The target is a bacterial thioredoxin domain-containing protein: MKNKIIIGSTLLLLLSGCGGGPYKEFAQCLTDANVVMYGTDWCSHCADQKAMFGEDFDYINYVNCDFNADECSAAGVYGYPTWTIDGELLGAGVQTFQTLGKAASCTVPTVVFGQ

The starting binder is a nanobody, numbered sequentially along its chain: DVQLVESGGGLVQPGGSLRLSCAASESIVPRFTMAWYRQGPGEQRELVAVITVRGRTTYADSVKGRFTISRDNAKNMVYLLMSNLRPEDTAVYYCNRRGRYPWGQGTQVTVSS

Here is the predicted structure of the unmutated complex.
Amino acid sequence: MKNKIIIGSTLLLLLSGCGGGPYKEFAQCLTDANVVMYGTDWCSHCADQKAMFGEDFDYINYVNCDFNADECSAAGVYGYPTWTIDGELLGAGVQTFQTLGKAASCTVPTVVFGQ
Amino acid sequence: DVQLVESGGGLVQPGGSLRLSCAASESIVPRFTMAWYRQGPGEQRELVAVITVRGRTTYADSVKGRFTISRDNAKNMVYLLMSNLRPEDTAVYYCNRRGRYPWGQGTQVTVSS
């Protein structure tokens, strides 16, 4: 029964590819408000923060300090991740969506997976 | 694999103009904040311009009013229009996703009479 296999695979692909995930508009709103996350690819807390956004971390203004050392130093980054809004410290370490949303006046979407 | 290919550099006289292009493999430009960086002779790499997914732009003070970053999401391209070029704009120019791997090879811009 070839049709059953094709239907299952097609549905999975459609869910994974179209238009970003449930936090796209939230992440875009943060970036438009000049929210920046400073971090590195090797930092486990940065990985935890990225996982909260899932695919939608692509829309976050992320600065990798391994390639932007002078920018990170000038921003006063002492640990990873560090979040700023308009160049001012918003918070160090992993931040909740509620903290980020409140600082940037961005509405946090209600979804099962990401709070 | 993501690849970034910068092009459009060259030798130009002071006051001249160039348009740099950044071609990305895969459809990454619509998803990411993109930026141009440059590294001059004996200098550290510096941020030049940033463009968010929704098109908000910021510029280094040294290039404000002279450079314009833009994006074409349908073509998966980022551009840097450089006007009124000065000798101090001489550098290798790179486009990047704010320090996410990979980096391209860059394109050389040389401003000299």
């Amino acid at each position: 029964m070839k049709n059953k296999i094709i239907i299952g695979s097609t549905l999975l692909l459609l869910l994974s590819g179209c238009g970003g995930g449930p936090y796209k508009e939230f992440a875009q709103c943060l970036t438009d408000a000049n929210v920046v996350m400073y971090g590195t690819d090797w930092c486990s807390h940065c990985a935890d923060q990225k996982a909260m956004f899932g695919e939608d971390f692509d829309y976050i203004n992320y600065v990798n300090c391994d390639f932007n050392a002078d920018e990170c130093s000038a921003a006063g980054v002492y640990g990873y991740p560090t979040w700023t809004i308009d160049g001012e410290l918003l918070g160090a370490g992993v931040q909740t969506f509620q903290t980020l949303g409140k600082a940037a006046s961005c509405t946090v979407p209600t979804v099962v997976f990401g709070q | 694999d993501v690849q970034l290919v910068e092009s459009g550099g060259g030798l130009v006289q002071p006051g001249g103009s160039l348009r740099l292009s950044c071609a990305a493999s895969e459809s990454i430009v619509p998803r990411f904040t993109m930026a141009w960086y440059r590294q001059g002779p004996g200098e550290q790499r510096e941020l030049v311009a940033v463009i968010t997914v929704r098109g908000r732009t910021t510029y280094a003070d040294s290039v404000k009013g002279r450079f314009t970053i833009s994006r074409d999401n349908a073509k998966n391209m980022v551009y840097l229009l450089m006007s009124n070029l000065r000798p101090e704009d001489t550098a290798v120019y790179y486009c990047n996703r704010r320090g996410r791997y990979p980096w391209g090879q860059g394109t050389q811009v040389t401003v000299s009479s």

The site on the target combines helical residues (Q28, T31, D32, F57, D58, Y59, E71), a short strand (Y62, V63, N64) and loop residues (D41, I60, N61, F67, N68). It mixes acidic side chains with aromatic ones. The nanobody meets it with its three binding loops, CDR1 to CDR3, and with framework residues Y37 and W103.

All structures and binding outcomes here are computed, and none is measured in an assay. Each mutant is built on and compared with the template, the best design up to that point.

## Mutant 1: P30->L and R54->G

Together, P30->L in CDR1 and R54->G in CDR2 likely favor complex formation. Binder P30 only grazes target Y59, while R54 packs against target D32 and forms a salt bridge with it. Neither replacement holds a steady contact, although binder Y101 gains packing on target D41. The salt bridge is evidently dispensable, but the contacts do not explain the gain, and neither mutation can be credited alone. This mutant becomes the template.

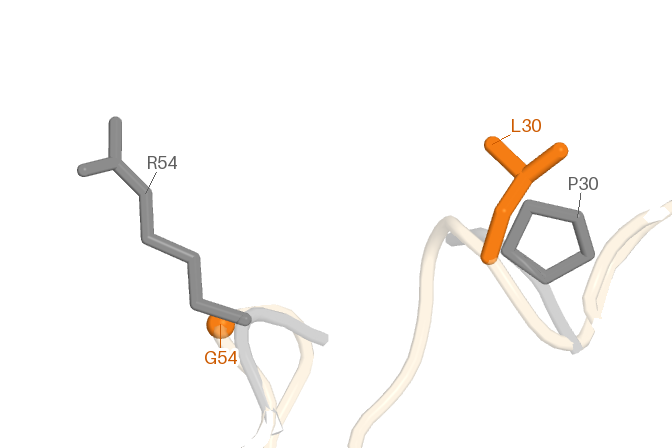
R54->G and P30->L, with old side chains in gray and new ones in orange; target residues, blue in close-ups, are too distant to appear here. Dashes in these pictures mark polar contacts in a single prediction; the text counts only contacts that most of the models share.

## Mutant 2: R98->M

R98->M, in CDR3, is likely very detrimental to binding. Binder R98 forms a salt bridge with target E71, hydrogen-bonds to N61 and packs against V63 and E71, while its backbone bonds to target N64 and N68. Methionine is long and flexible but uncharged, and with it the model cannot place the binder reliably. Length alone seems insufficient, and the template stays.

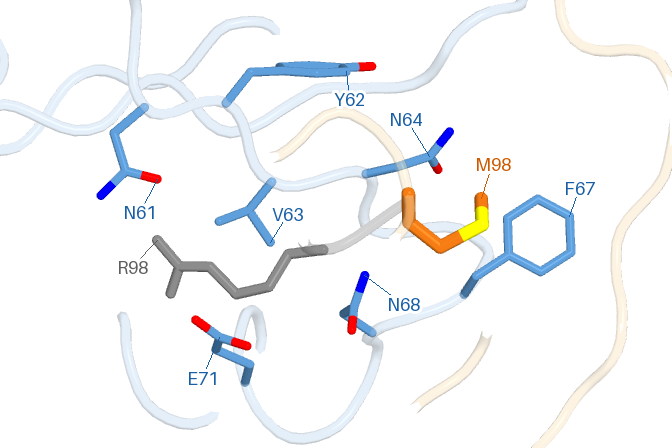
R98->M among target N61, V63, N64, N68 and E71.

## Mutant 3: R97->N and R98->T

With R97->N and R98->T in CDR3, the binder is predicted to bind far more loosely. Binder R97 holds target D58 through a salt bridge and a hydrogen bond to its backbone, and R98 pairs with target E71. Two short, neutral residues remove both charge pairs, and no dependable pose remains. The loss cannot be apportioned, and both mutations are dropped.

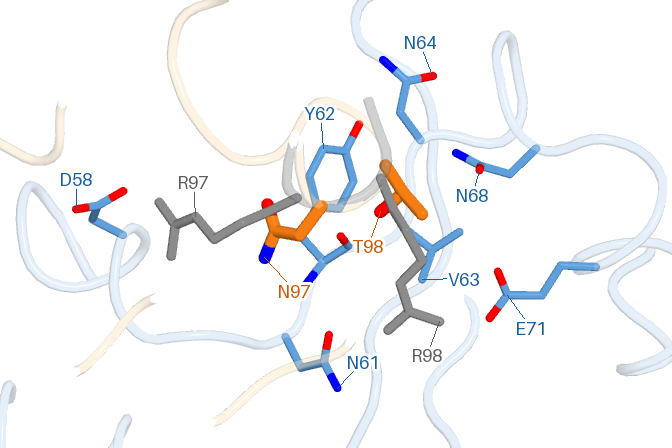
R97->N and R98->T overlaid on the template's pose, near target D58, N61 and E71.

## Mutant 4: R98->N

R98->N is predicted to be highly unfavorable for binding. Asparagine can form hydrogen bonds, but it is much shorter than arginine and offers no charge to target E71. The binder's placement becomes uncertain, suggesting that polarity is not enough either. The template keeps R98.

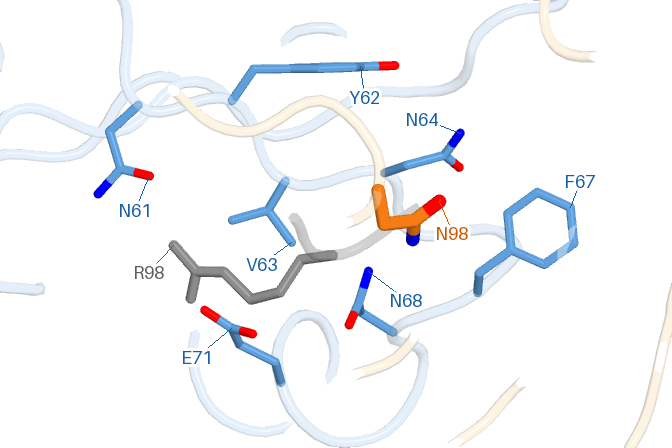
R98->N beside target N61, V63 and E71.

## Mutant 5: R97->K

Per the model, R97->K probably impairs recognition of the target severely. Lysine keeps the positive charge, yet no convincing complex emerges. Arginine's flat guanidinium group can donate hydrogen bonds in several directions, which may be what lets it hold both the side chain and the backbone of target D58. Even this conservative mutation is discarded.

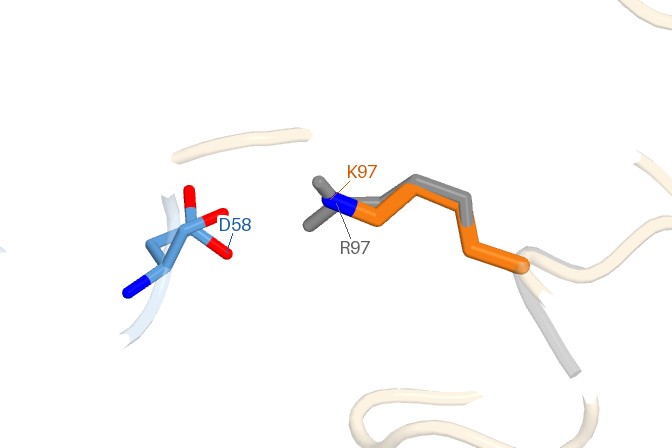
R97->K overlaid on the template's pose, beside target D58.

## Mutant 6: Y101->I

Y101->I, in CDR3, likely disfavors complex formation strongly. Binder Y101 packs against target D41 and F67, whereas the isoleucine mutant finds no well-defined pose. Isoleucine has no polar group to offer the aspartate, and its branching close to the backbone may also strain the loop. The template is unchanged.

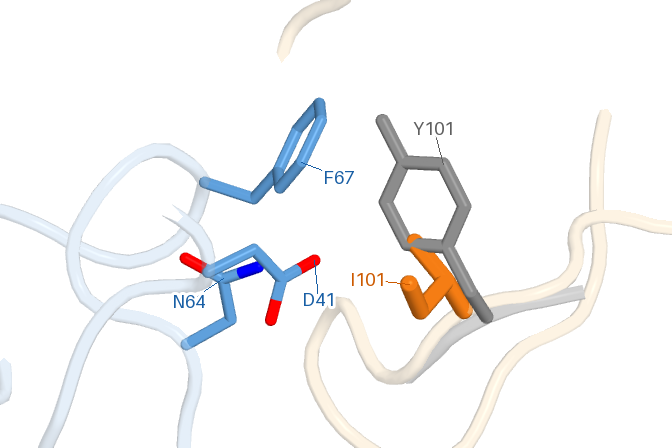
Y101->I overlaid on the template's pose, near target D41, N64 and F67.

## Mutant 7: R97->Y

R97->Y is likely much worse than the template for binding. Tyrosine is large and can donate a hydrogen bond, but its rigid, neutral ring probably cannot reproduce arginine's double hold on target D58. The model loses confidence in the complex, and R97 stays.

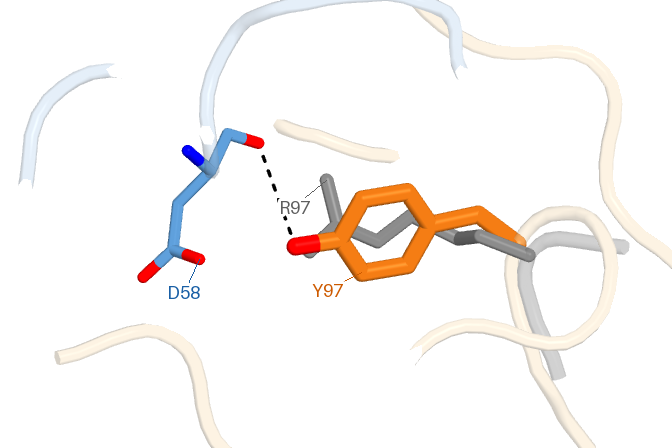
R97->Y beside target D58.

## Mutant 8: R98->L

With R98->L in place, the binder is expected to hold the target far more weakly. Leucine could in principle pack against target V63, but its side chain offers nothing to N61 or E71. No trustworthy pose results, so hydrophobic contact seems a poor substitute. The mutation is set aside.

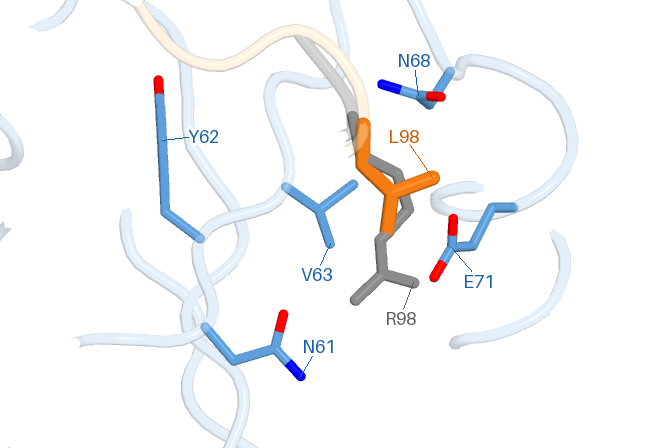
R98->L overlaid on the template's pose, near target N61, V63 and E71.

## Mutant 9: Y101->N

Y101->N is predicted to be favorable for binding. Tyrosine's packing against target D41 and F67 gives way to a hydrogen bond from asparagine to D41. Set beside the isoleucine result, this suggests that a polar partner for the aspartate matters more here than bulk. The mutant becomes the template.

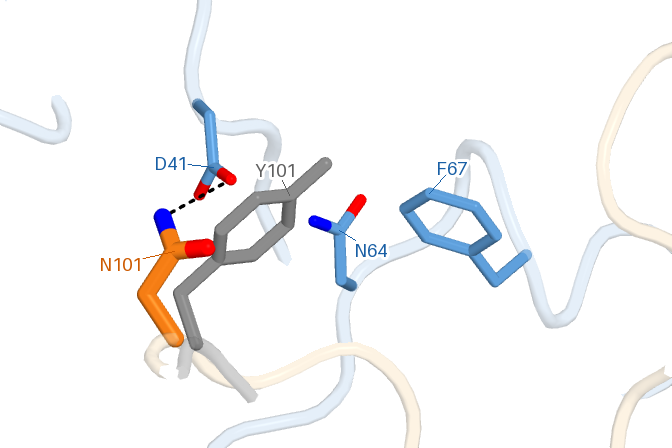
Y101->N near target D41, N64 and F67.

## Mutant 10: F32->Y and G99->I

According to the model, F32->Y in CDR1 with G99->I in CDR3 probably does great harm to recognition. Binder F32 packs against target Y59, I60 and N61, and the backbone of binder G99 hydrogen-bonds to target N64. The double mutant cannot be positioned with confidence. Either added group could crowd the interface, and glycine also permits backbone angles that isoleucine resists. Neither mutation is kept.

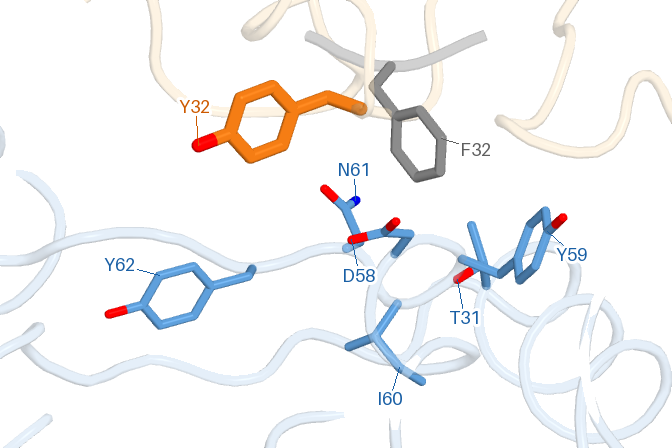
F32->Y, one of the two mutations, near target Y59, I60 and N61.

## Mutant 11: R98->M

R98->M, now on the template carrying N101, likely disfavors complex formation heavily. Here binder R98 retains its salt bridge to target E71 and its backbone bonds to N64 and N68, and it also packs on N68. Methionine again leaves the pose unresolved, so the change at 101 does not appear to relieve the need for arginine. The template stands.

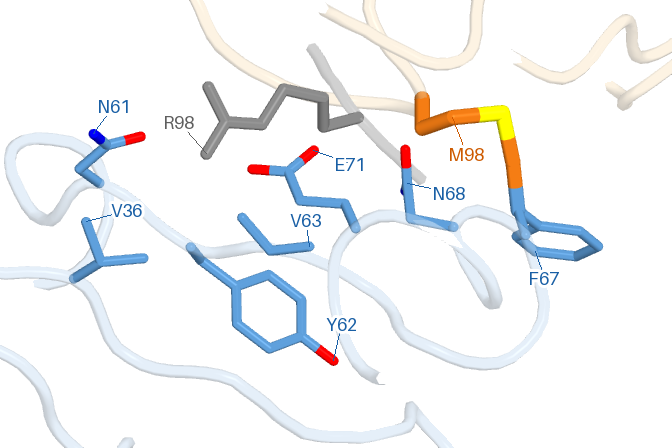
R98->M among target N61, V63, N68 and E71.

## Mutant 12: F32->Y

F32->Y alone is likely very detrimental to binding. Adding a single hydroxyl to the ring that rests on target Y59, I60 and N61 leaves no reliable pose, perhaps because the fit is too snug for it. This mutation could account for mutant 10 by itself, so the effect of G99->I remains unknown. F32 is retained.

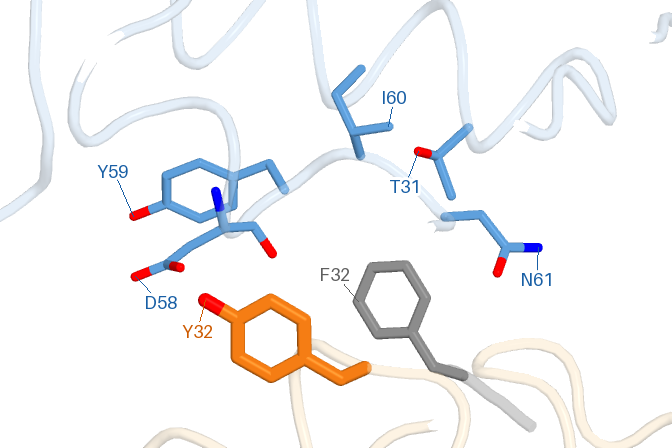
F32->Y beside target T31, Y59, I60 and N61.

## Mutant 13: R98->I

Carrying R98->I, the binder is predicted to bind much less tightly. Isoleucine cannot form the salt bridge to target E71, and the model settles on no clear arrangement. Every replacement so far at 98 removes the positive charge, a plausible common cause. The template keeps its arginine.

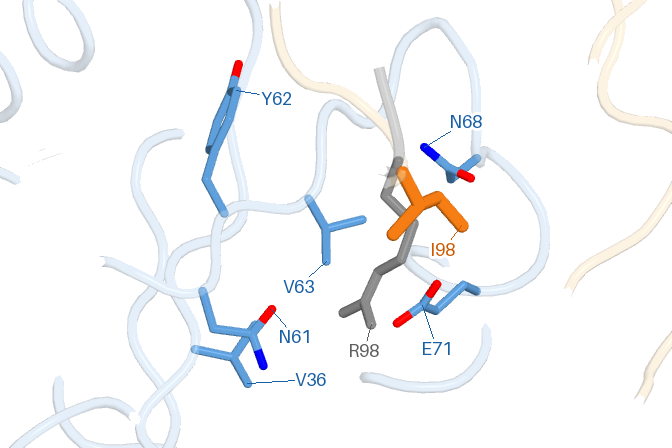
R98->I overlaid on the template's pose, near target V63, N68 and E71.

## Mutant 14: R100->M

R100->M, in CDR3, is predicted to be highly favorable for binding. Binder R100 hydrogen-bonds to the backbone of target F57 and I60 and packs on Y62. Methionine gives up those bonds and packs against both F57 and Y62, aromatic residues that plausibly suit a flexible, nonpolar chain better than a charged one.

Other binder residues adjust. R97 picks up the backbone bond to target I60, R98 gains packing on target E71, and R31 loses a salt bridge with target D32. This mutant becomes the template.

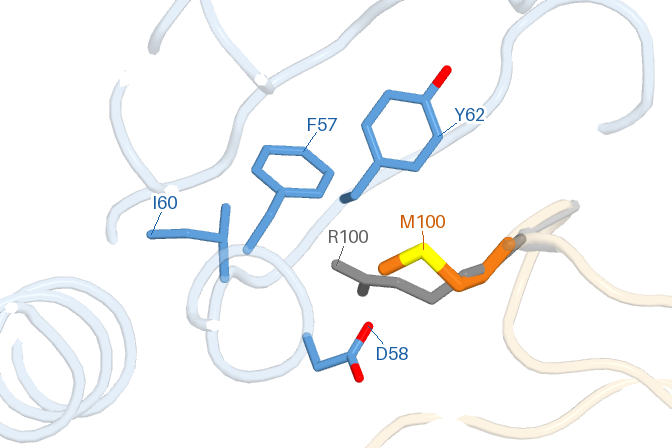
R100->M near target F57, D58, I60 and Y62.

## Mutant 15: R31->Y and R97->T

In the model, R31->Y in CDR1 with R97->T in CDR3 probably impairs recognition sharply. Binder R31 only brushes target Q28 and D32, while R97 hydrogen-bonds to the backbone of target D58 and I60. The mutant has no credible pose. Threonine's short reach is the likelier cause, given the other results at 97, but the pair does not isolate it. Both mutations are dropped.

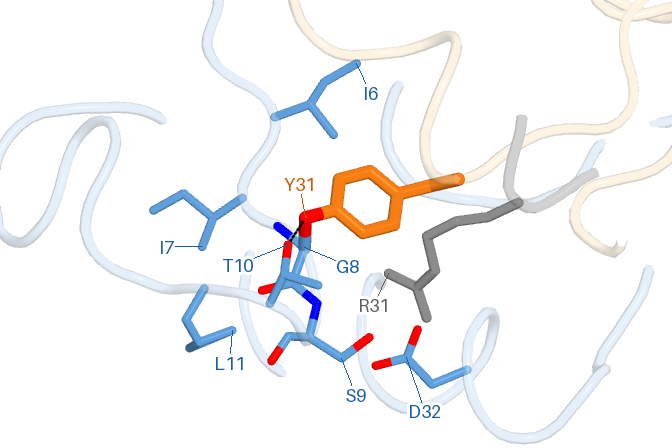
R31->Y, one of the two mutations, with target residues I6 to L11 and D32.

## Mutant 16: R31->K

R31->K likely leaves complex formation essentially unaffected. Arginine's marginal contact with target Q28 and D32 gives way to a lysine with no lasting contact. The same swap that is so costly at 97 seems to matter little at the rim of the interface. With no clear gain, the template keeps R31.

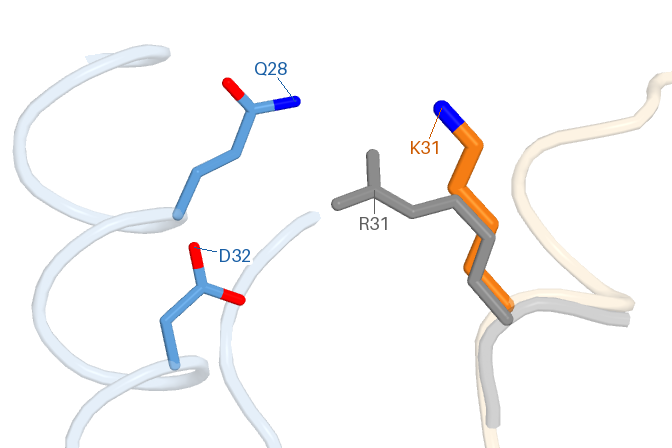
R31->K near target Q28 and D32.

## Mutant 17: R31->K and F32->W

R31->K with F32->W is likely far worse for binding than the template. Binder F32 now packs against target T31 as well as Y59, I60 and N61, and the mutant cannot be placed with any assurance. Since R31->K alone is about neutral, tryptophan is the probable cause, its double ring perhaps too large for the space. The pair is discarded.

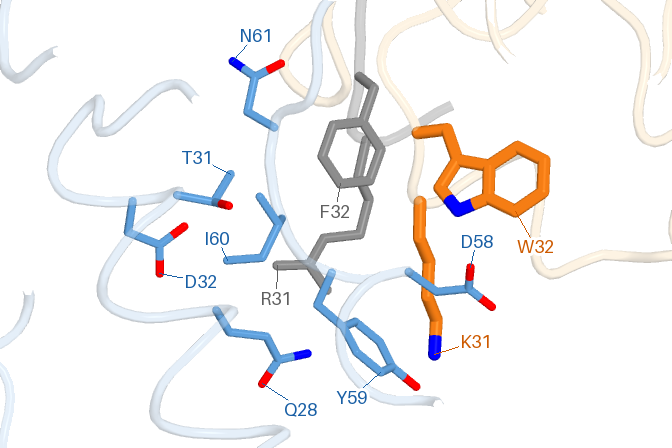
F32->W and R31->K near target T31, D32, Y59, I60 and N61.

## Mutant 18: I28->F and F32->S

With I28->F and F32->S in CDR1, the binder is expected to bind far more loosely. Binder I28 packs on target Y59, and phenylalanine extends that contact to D58. Serine at 32, however, keeps none of the old ring's packing.

Binder R97 gains a salt bridge with target D58 but loses its bond to I60. Binder M100 gains packing on D58, while R98 loses packing on target N68 and E71. The new contacts apparently cannot offset the losses, though neither mutation is tested alone. The template stays.

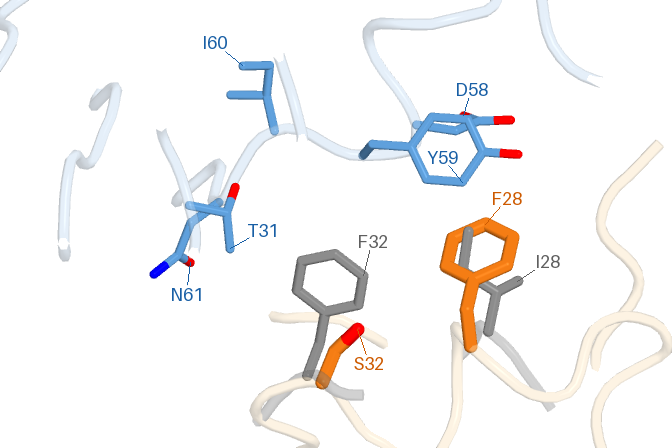
F32->S and I28->F near target T31, D58, Y59, I60 and N61.

## What the target wants

The best design carries P30->L, R54->G, R100->M and Y101->N. Its modelled interface is confident, and it is predicted to bind far better than the starting nanobody.

Its sequence is: DVQLVESGGGLVQPGGSLRLSCAASESIVLRFTMAWYRQGPGEQRELVAVITVGGRTTYADSVKGRFTISRDNAKNMVYLLMSNLRPEDTAVYYCNRRGMNPWGQGTQVTVSS

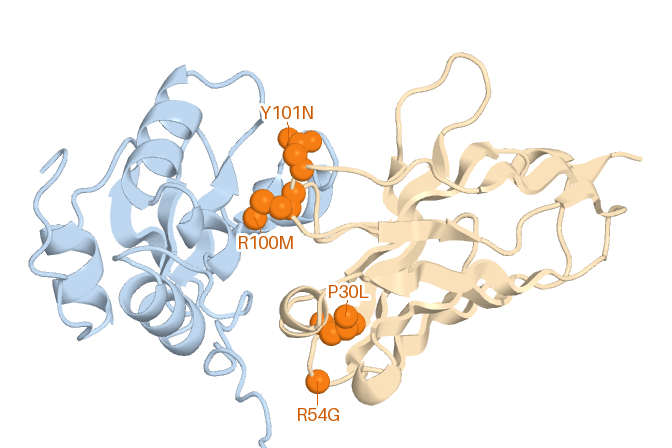
The whole final complex, with the target pale blue, the binder pale orange and side chains that differ from the start as orange spheres.

The predictions favor an interface centered on CDR3. They favor arginine at binder 97, reaching the backbone of target D58 and I60, and arginine at 98, pairing with target E71 and bonding to N61. The backbones of binder R98 and G99 hydrogen-bond to target N64. Position 100 prefers nonpolar methionine against target F57 and Y62, and 101 prefers a small polar partner for target D41.

In CDR1, the predictions favor phenylalanine at 32, against target T31, Y59, I60 and N61. Binder I28 packs on target Y59, and framework Y37, R45 and W103 gather around target F67, although none of these four is tested alone.

The changes to avoid, by these predictions, are replacing R97 (even with lysine), removing the charge at 98, enlarging or shrinking F32, and placing isoleucine at 101. Positive charge is not uniformly useful on this acidic site: it appears to matter where its geometry fits, and the arginines at 54 and 100 can be given up.